Side-chain replacements in a minibinder against a DUF2249 domain

The site on this DUF2249 domain-containing protein from Bacteroidota poses a mixed chemical problem. Methionine, proline, isoleucine and tyrosine offer nonpolar surface, but they lie among charged side chains and backbone groups that must give up water when covered. All complexes described here are models, and every binding outcome is a prediction drawn from them rather than a measurement.

Target sequence: MLKIINTFEPIPLIGLLKKKGYGHWTAALGDTCYETYFFRQTKPTDDTASILAAPQAGEAGWEALLQQYQNGLQQLDVRALEMPQPMICILDALAQLPHGQALYVRHKRLPLYLLPELAQRGYAYRSREVSETEVHLLIFPN

Starting binder sequence: SVRAMLEAFFRRFRNPKHPAGAMMMEIYEELEIALDEGASDEEVREKFERYMRRLKKAYRKVYGRDFPQ

Here is the predicted structure of the unmutated complex.
Amino acid sequence: MLKIINTFEPIPLIGLLKKKGYGHWTAALGDTCYETYFFRQTKPTDDTASILAAPQAGEAGWEALLQQYQNGLQQLDVRALEMPQPMICILDALAQLPHGQALYVRHKRLPLYLLPELAQRGYAYRSREVSETEVHLLIFPN
Amino acid sequence: SVRAMLEAFFRRFRNPKHPAGAMMMEIYEELEIALDEGASDEEVREKFERYMRRLKKAYRKVYGRDFPQ
């Protein structure tokens, strides 16, 4: 994972690295302080032969995780809730999440500032954009 | 303008070490989206006040402590 600190969001670099198979995450730490993280979404083999079923960015491992948690998946739909309830409900559900279970969230957009808080609480996540107004977020123990 | 007021108010919460930073920045993003979608300054001020009131009331339930300054 590569970390870059800038006074602006590095849009041209994000675009370039996306074409090379890197995902990204950006946190706005101030009006002149941005942290951008790049991570390899797909690792190519050491030759030109590729694995046909390699997952795309943001959806890597989605089906496998759903199968892993199929008997312990809590669901939460926060799309109709007004701020700050979407974030509060997610954090409250995580605090009450039984050991070994995961949380599946339907949200109206990706909650970018929640994501680093998940890591601090020992959770990983995957996200999937379903439409311009619907994002699914799978939160699971790291 | 309300956009300038919001920027000034939320600036101190753009700190990943601030205990309320994540919640505050999610609220700020919601208000900025409302402005981008054409909400009036008065409407956004009302949303800001409502969201902050709700946050302060609910913060203790989630974090187990009062909303920090």
């Amino acid at each position: 994972m590569l970390k870059i600190i800038n006074t602006f969001e590095p849009i041209p670099l994000i675009g370039l690295l996306k074409k090379k198979g890197y995902g990204h995450w950006t946190a706005a730490l101030g009006d002149t302080c941005y942290e951008t993280y790049f991570f390899r979404q797909t690792k190519p083999t050491d030759d030109t032969a590729s694995i046909l079923a390699a997952p795309q960015a943001g959806e890597a491992g989605w089906e496998a995780l759903l199968q892993q948690y199929q008997n312990g998946l809590q669901q939460l739909d926060v799309r109709a809730l007004e701020m700050p309830q979407p974030m509060i409900c997610i954090l409250d559900a995580l605090a009450q999440l039984p050991h070994g279970q995961a949380l599946y969230v339907r949200h109206k957009r990706l909650p970018l500032y929640l994501l680093p808080e998940l890591a601090q609480r020992g959770y990983a996540y995957r996200s999937r954009e379903v439409s311009e107004t619907e994002v699914h977020l799978l939160i699971f123990p790291n | 303008s309300v956009r300038a007021m919001l920027e000034a108010f939320f600036r101190r919460f753009r700190n990943p070490k601030h205990p309320a930073g994540a919640m505050m920045m999610e609220i700020y993003e919601e208000l900025e989206i409302a402005l981008d979608e054409g909400a009036s300054d008065e409407e956004v001020r009302e949303k800001f006040e409502r969201y902050m009131r709700r946050l302060k009331k609910a913060y203790r339930k989630v974090y187990g402590r009062d909303f920090p300054q």

The 69-residue binder faces the target with its second and third helices. Each variant is made from, and compared with, the best design so far, called the template. In the paragraphs below, residues numbered up to 69 belong to the binder and those above 80 to the target.

The replacement G21→H, in helix 2, gives higher predicted affinity. Glycine makes no persistent contact, whereas histidine rests against target Y113, already touched by binder A22, M25 and E26. Covering more of this aromatic ring plausibly outweighs a lost contact between M23 and I88. H21 enters the template.

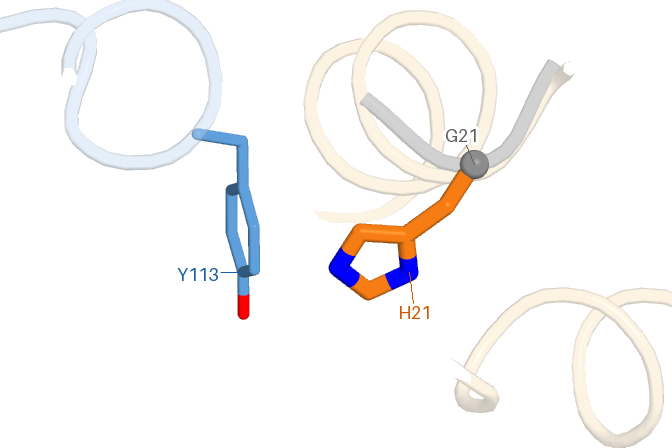
G21→H beside target Y113, with the old side chain gray, the new one orange and target residues blue. Each close-up shows one of several predicted models, with close polar atoms joined by dashes; some don't hold up in repeat predictions, and the text doesn't count them.

With I27→S, also in helix 2, predicted binding is much weaker. Isoleucine lies against M83 in a target loop, and with serine no reliable binding arrangement emerges. A small hydroxyl side chain is probably a poor substitute for branched hydrocarbon on this nonpolar surface. I27 stays.

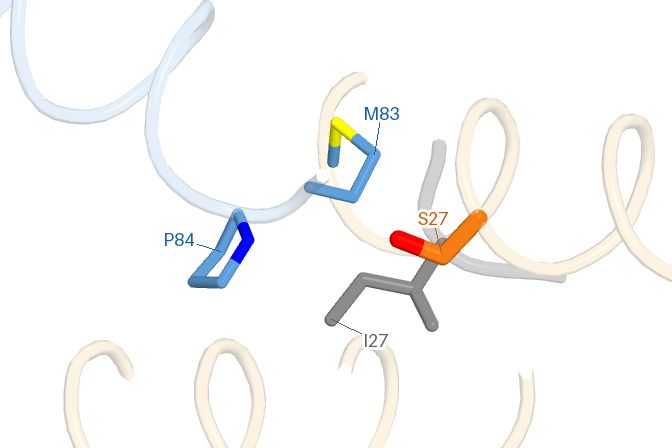
I27→S near target M83 and P84, with the variant overlaid on the template pose.

The combination M25→E, E26→F and R54→E is strongly disfavored by the calculation. In the template, E26 hydrogen-bonds to the backbone of target L112, Y113 and L114, an arrangement typical of a carboxylate capping the start of a helix. Phenylalanine cannot do this, although it finds other contacts, including H107 and R109, as the binder shifts. E25 also gives up Y113, and E54 in helix 3 loses the salt bridge to target E82. Any of these losses could contribute, and the template is unchanged.

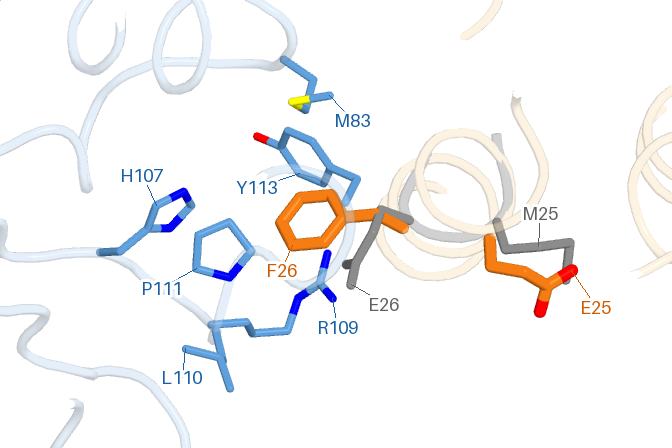
E26→F and M25→E near target M83, P111 and Y113, with the old binder overlaid on the new pose.

On its own, R54→L is computed to be unfavorable and is set aside. Leucine preserves the contact with target P84 but cannot form arginine's salt bridge to E82. The likely cost is the removal of a polar interaction with none supplied in its place.

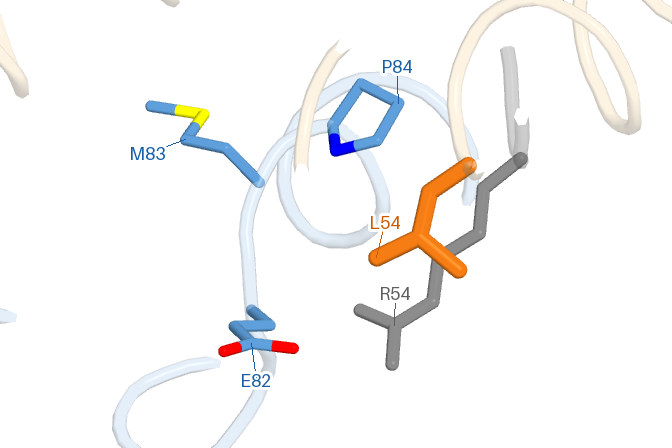
R54→L beside target E82, M83 and P84.

V62→Y, in helix 3, leaves predicted affinity about the same. Tyrosine keeps valine's contacts with I88 and L91 on a target helix, reaches D92 and hydrogen-bonds to the I88 backbone. The position evidently has room for a ring, but the added contacts bring no net gain, so valine remains.

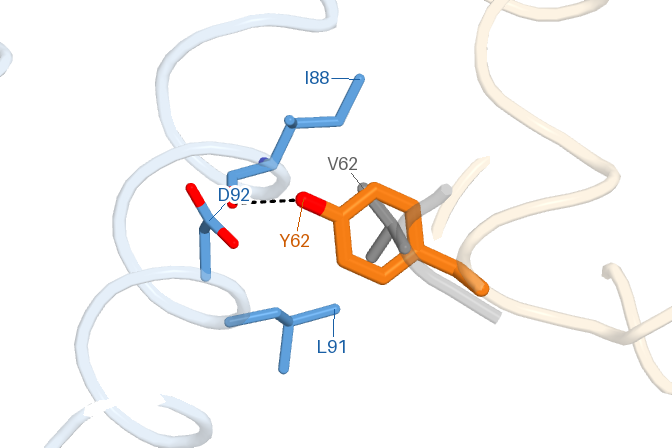
V62→Y against target I88, L91 and D92.

A variant carrying E30→R, R50→M and Y51→F is far inferior by the score. E30, in helix 2, forms salt bridges with target K108 and R109, whereas arginine brings a like charge close to R109. In helix 3, M50 loses the bridge to E82, and F51 touches only M83 where tyrosine also reaches E82. Binder E26 loses two backbone hydrogen bonds as well. Poorer charge matching is a reasonable explanation, though no single replacement is isolated, and none is kept.

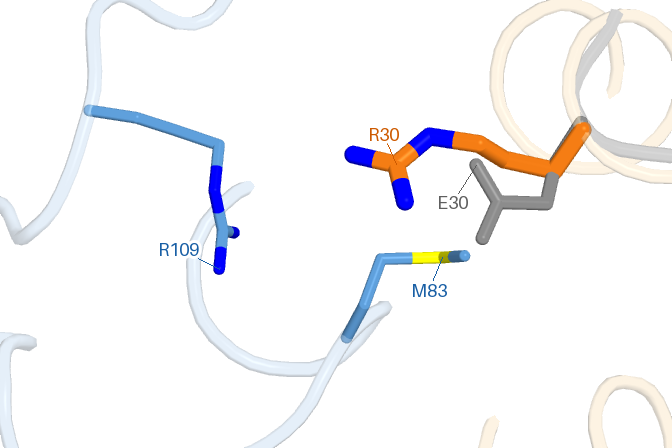
E30→R near target M83 and R109, with the old binder overlaid on the new pose.

Predicted binding is weaker when H21→I, E26→D and L55→N are made together. I21 does not hold the contact with target Y113, and N55 in helix 3 only grazes P84, against which leucine rests. D26 touches M83 and M87 but makes none of glutamate's backbone hydrogen bonds. Aspartate has the same charge with one methylene fewer, which suggests that reach matters here. The variant is dropped.

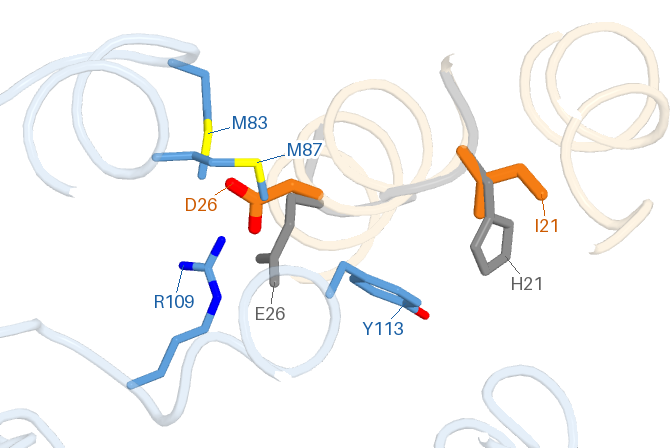
E26→D and H21→I near target M83, M87 and Y113, with the old binder overlaid on the new pose.

The single replacement L55→A is favored by the calculation. Alanine largely gives up leucine's contact with target P84, so its own contacts do not explain the gain. Elsewhere, binder A58 meets I88, Y63 hydrogen-bonds to E117, and E26 trades M87 for M83, while I27 loses M83. A small nonpolar side chain may let helix 3 settle more comfortably. A55 is carried forward.

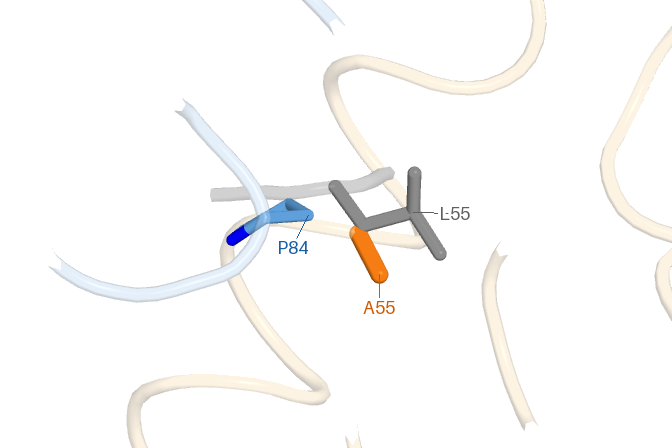
L55→A beside target P84.

Y51→S, R54→Q and V62→I, all in helix 3, yield a variant that is superior by the score. Serine exchanges tyrosine's packing against target E82 and M83 for a hydrogen bond to the M83 backbone. Glutamine gives up the E82 salt bridge but keeps P84 and, unlike leucine earlier, supplies a new hydrogen bond, to Q85. Isoleucine covers both I88 and L91, where valine in this template touches only I88. Binder I27 also regains M83, and K47 lies against E82. The credit cannot be divided among the three replacements, which join the template together.

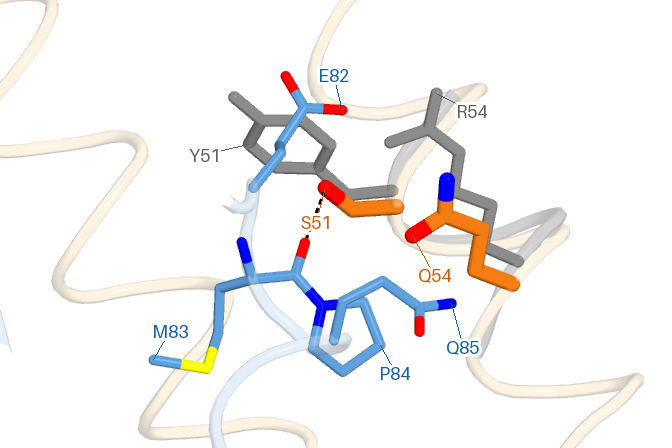
R54→Q and Y51→S along target E82, M83, P84 and Q85.

The score is essentially unchanged by M25→W. Tryptophan lies against target Y113 as methionine does, and binder E29 gains a contact with that ring while H21 loses one. The larger side chain seems merely to redistribute the packing, and M25 is retained.

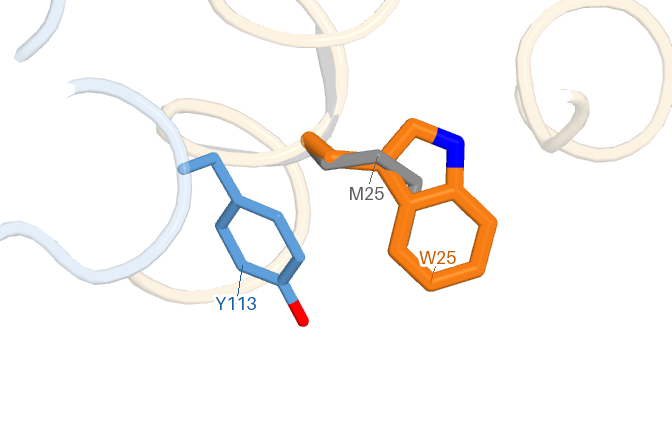
M25→W against target Y113.

For A22→K, E29→D and A55→S, predicted affinity is much lower. K22, in helix 2, keeps alanine's contacts with target Y113 and E117, adding a salt bridge to E117 and a hydrogen bond to Q120. D29 loses only glancing contacts with R109, L112 and Y113, and S55 skims P84 as alanine does. These contacts do not account for the decline, a reminder that an added salt bridge need not mean a better design. The template stands.

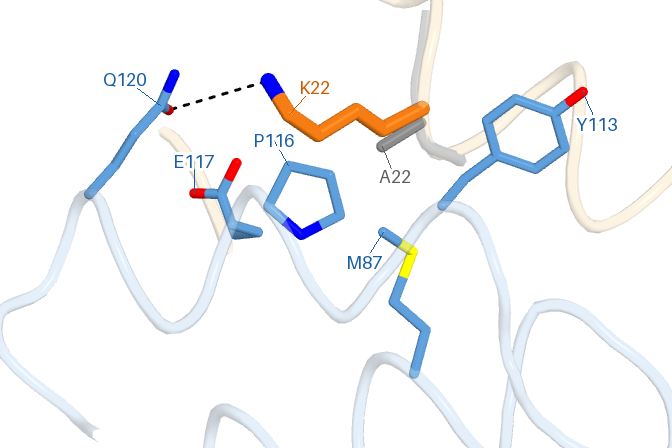
A22→K near target Y113, E117 and Q120.

Combining E26→Y, S51→Y and A55→F is computed to be highly unfavorable. Y26 meets target M83, P84 and M87 and hydrogen-bonds to H107, but the bonds to the L112–L114 backbone are gone. Y51 loses serine's bond to M83, and F55 gains no real purchase on P84 despite its size. Binder H21 and A22 also leave Y113. Aromatic bulk apparently fails to make up for the lost backbone bonds, and the set is discarded.

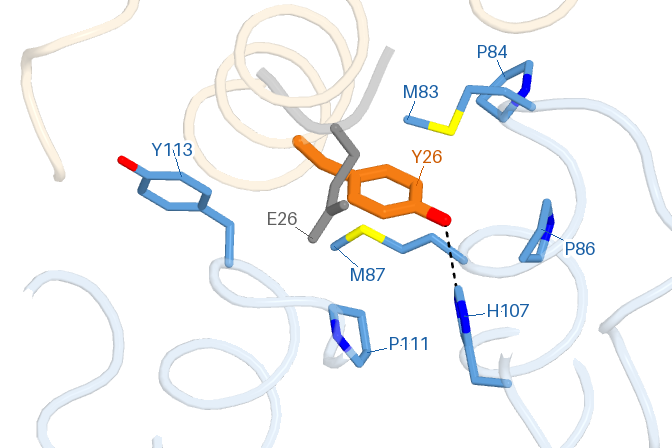
E26→Y among target M83, P84, M87 and H107.

The variant with E29→Y, K47→L and K61→E has weaker predicted binding. Tyrosine packs against target R109 and L112, which glutamate only brushes. In helix 3, however, L47 touches E82 without lysine's salt bridge, and E61 loses the bridge to D92. Removing two positive charges that face target acids probably outweighs the new packing, though their separate effects are unknown. None is adopted.

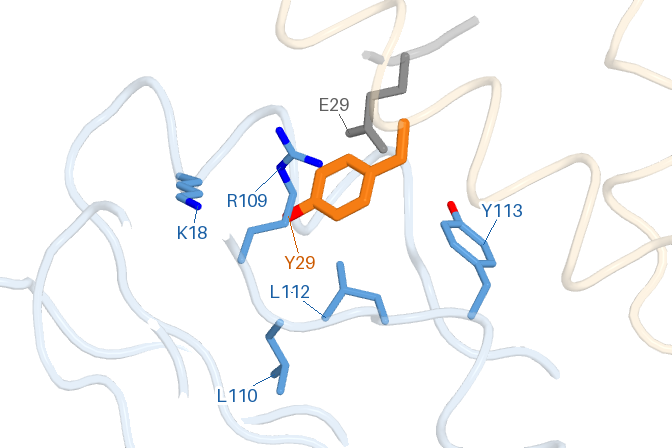
E29→Y beside target R109, L112 and Y113.

The calculation heavily disfavors E26→F with K47→L and S51→Y. F26 contacts target M83, M87, P111 and L114 but cannot accept hydrogen bonds from the backbone. L47 leaves E82, and Y51 trades the M83 hydrogen bond for packing. The binder shifts, taking I27 off both M83 and P84. The lost polar contacts may be what holds the helices in position, and the template keeps them.

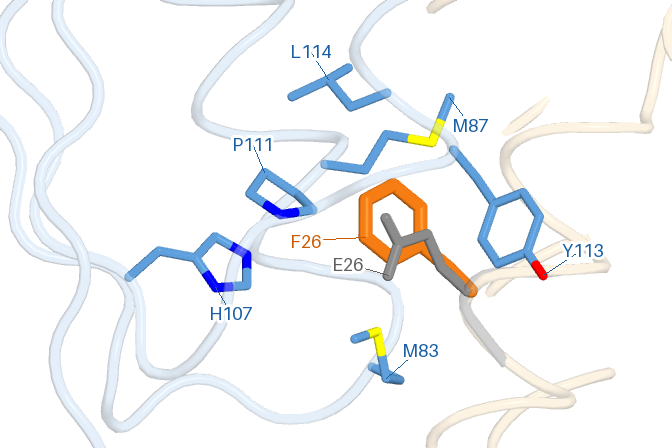
E26→F near target M83, M87, P111 and L114, with the old binder overlaid on the new pose.

M23→E, M25→L and Q54→K together give far lower predicted affinity. In the template, M23 of helix 2 lies on target P84 and M87, M25 on Y113, and Q54 on P84 and Q85. The variant has no dependable modeled arrangement, so its new contacts cannot be read. A carboxylate on the nonpolar patch beneath M23 is one plausible cause, untested alone. The variant is not taken further.

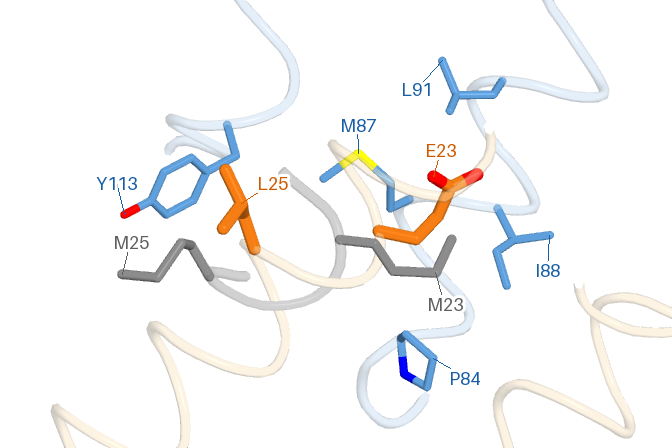
M23→E and M25→L near target P84, M87 and Y113.

E30→F is computed to be roughly neutral. Glutamate bridges to target K108 and R109 and hydrogen-bonds to the M83 backbone, but it also sits near the like charge of E82. Phenylalanine forgoes those bonds and packs on E82 and M83. New packing and relief of repulsion may balance the loss, so the two salt bridges appear replaceable. E30 remains in the template.

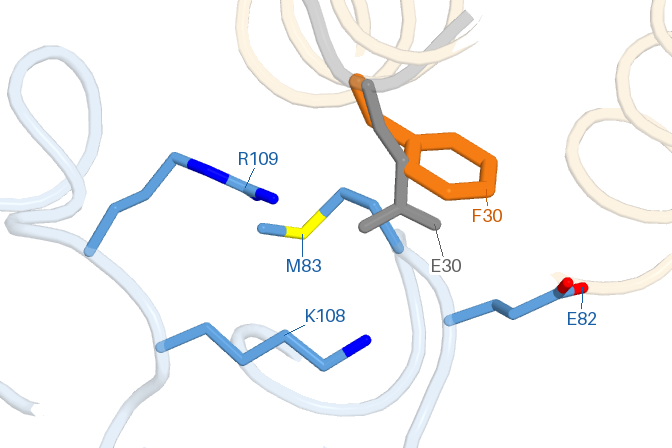
E30→F among target E82, M83, K108 and R109.

Y63→R, in helix 3, is inferior by the score. Tyrosine both lies against target E117 and hydrogen-bonds to it. Arginine might be expected to pair with that acid, yet it makes no lasting contact, and binder I62 loses L91. The rigid ring probably positions its polar group better than a flexible chain does. Y63 is kept.

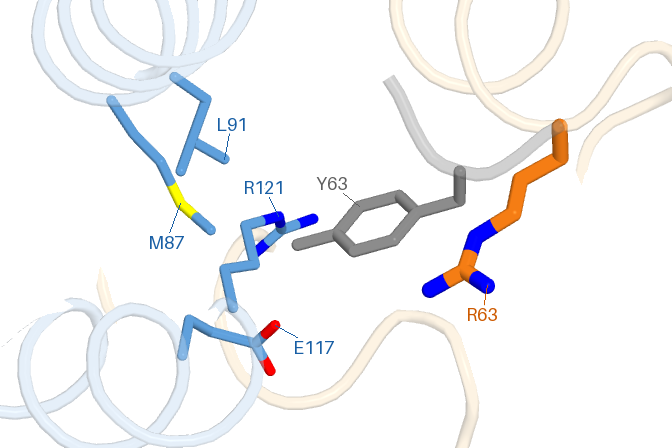
Y63→R near target L91, E117 and R121.

With A4→E, M25→E and E26→F, predicted binding is far weaker, and the model gives no trustworthy arrangement. A4, in helix 1, has no regular target contact, whereas M25 covers Y113 and E26 bonds to the L112–L114 backbone. The two helix 2 replacements are therefore the likelier cause, consistent with the earlier variant that shares them. The template is unchanged.

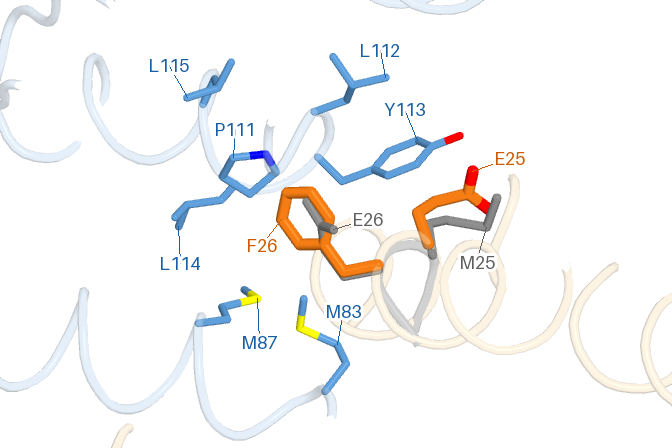
E26→F and M25→E near target P111, L112, Y113 and L114, with the variant overlaid on the template pose.

The best design overall carries G21→H, Y51→S, R54→Q, L55→A and V62→I. Its interface is modeled with confidence, and its predicted affinity is far higher than that of the starting binder.

Final binder sequence: SVRAMLEAFFRRFRNPKHPAHAMMMEIYEELEIALDEGASDEEVREKFERSMRQAKKAYRKIYGRDFPQ

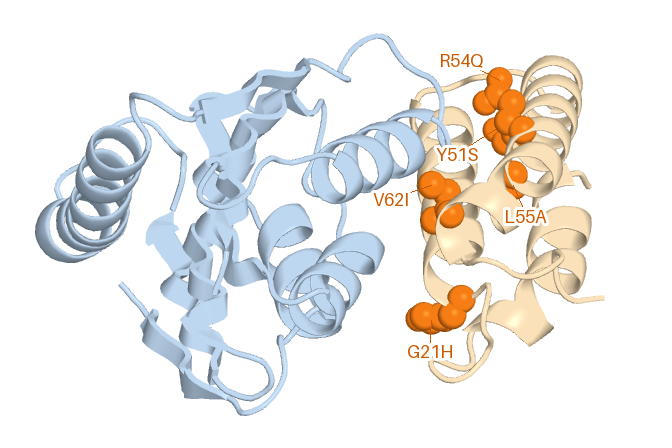
The final complex, with the target pale blue, the binder pale orange and side chains that differ from the start shown as orange spheres.

On binder helix 2, the predictions favor a glutamate at position 26 that reaches the backbone of target L112–L114. Every variant lacking it fares worse, although each carries other replacements too. Around it they favor nonpolar side chains at 23 and 27 over M83, P84 and M87, with histidine at 21, alanine at 22 and methionine or tryptophan at 25 against Y113. Position 30 accepts glutamate or phenylalanine.

On helix 3, they favor alanine at 55, tyrosine at 63 against target E117, and, as a set, serine at 51, glutamine at 54 and isoleucine at 62, which meet the M83 backbone, Q85 and the I88–L91 surface respectively. Basic residues at 47, 50 and 61 face E82 and D92 and appear worth keeping, on evidence from combined replacements only. The calculations argue against serine at 27, leucine at 54 and arginine at 63, and more tentatively against acids at 23 or 25, a positive charge at 30, and a shorter or aromatic side chain at 26.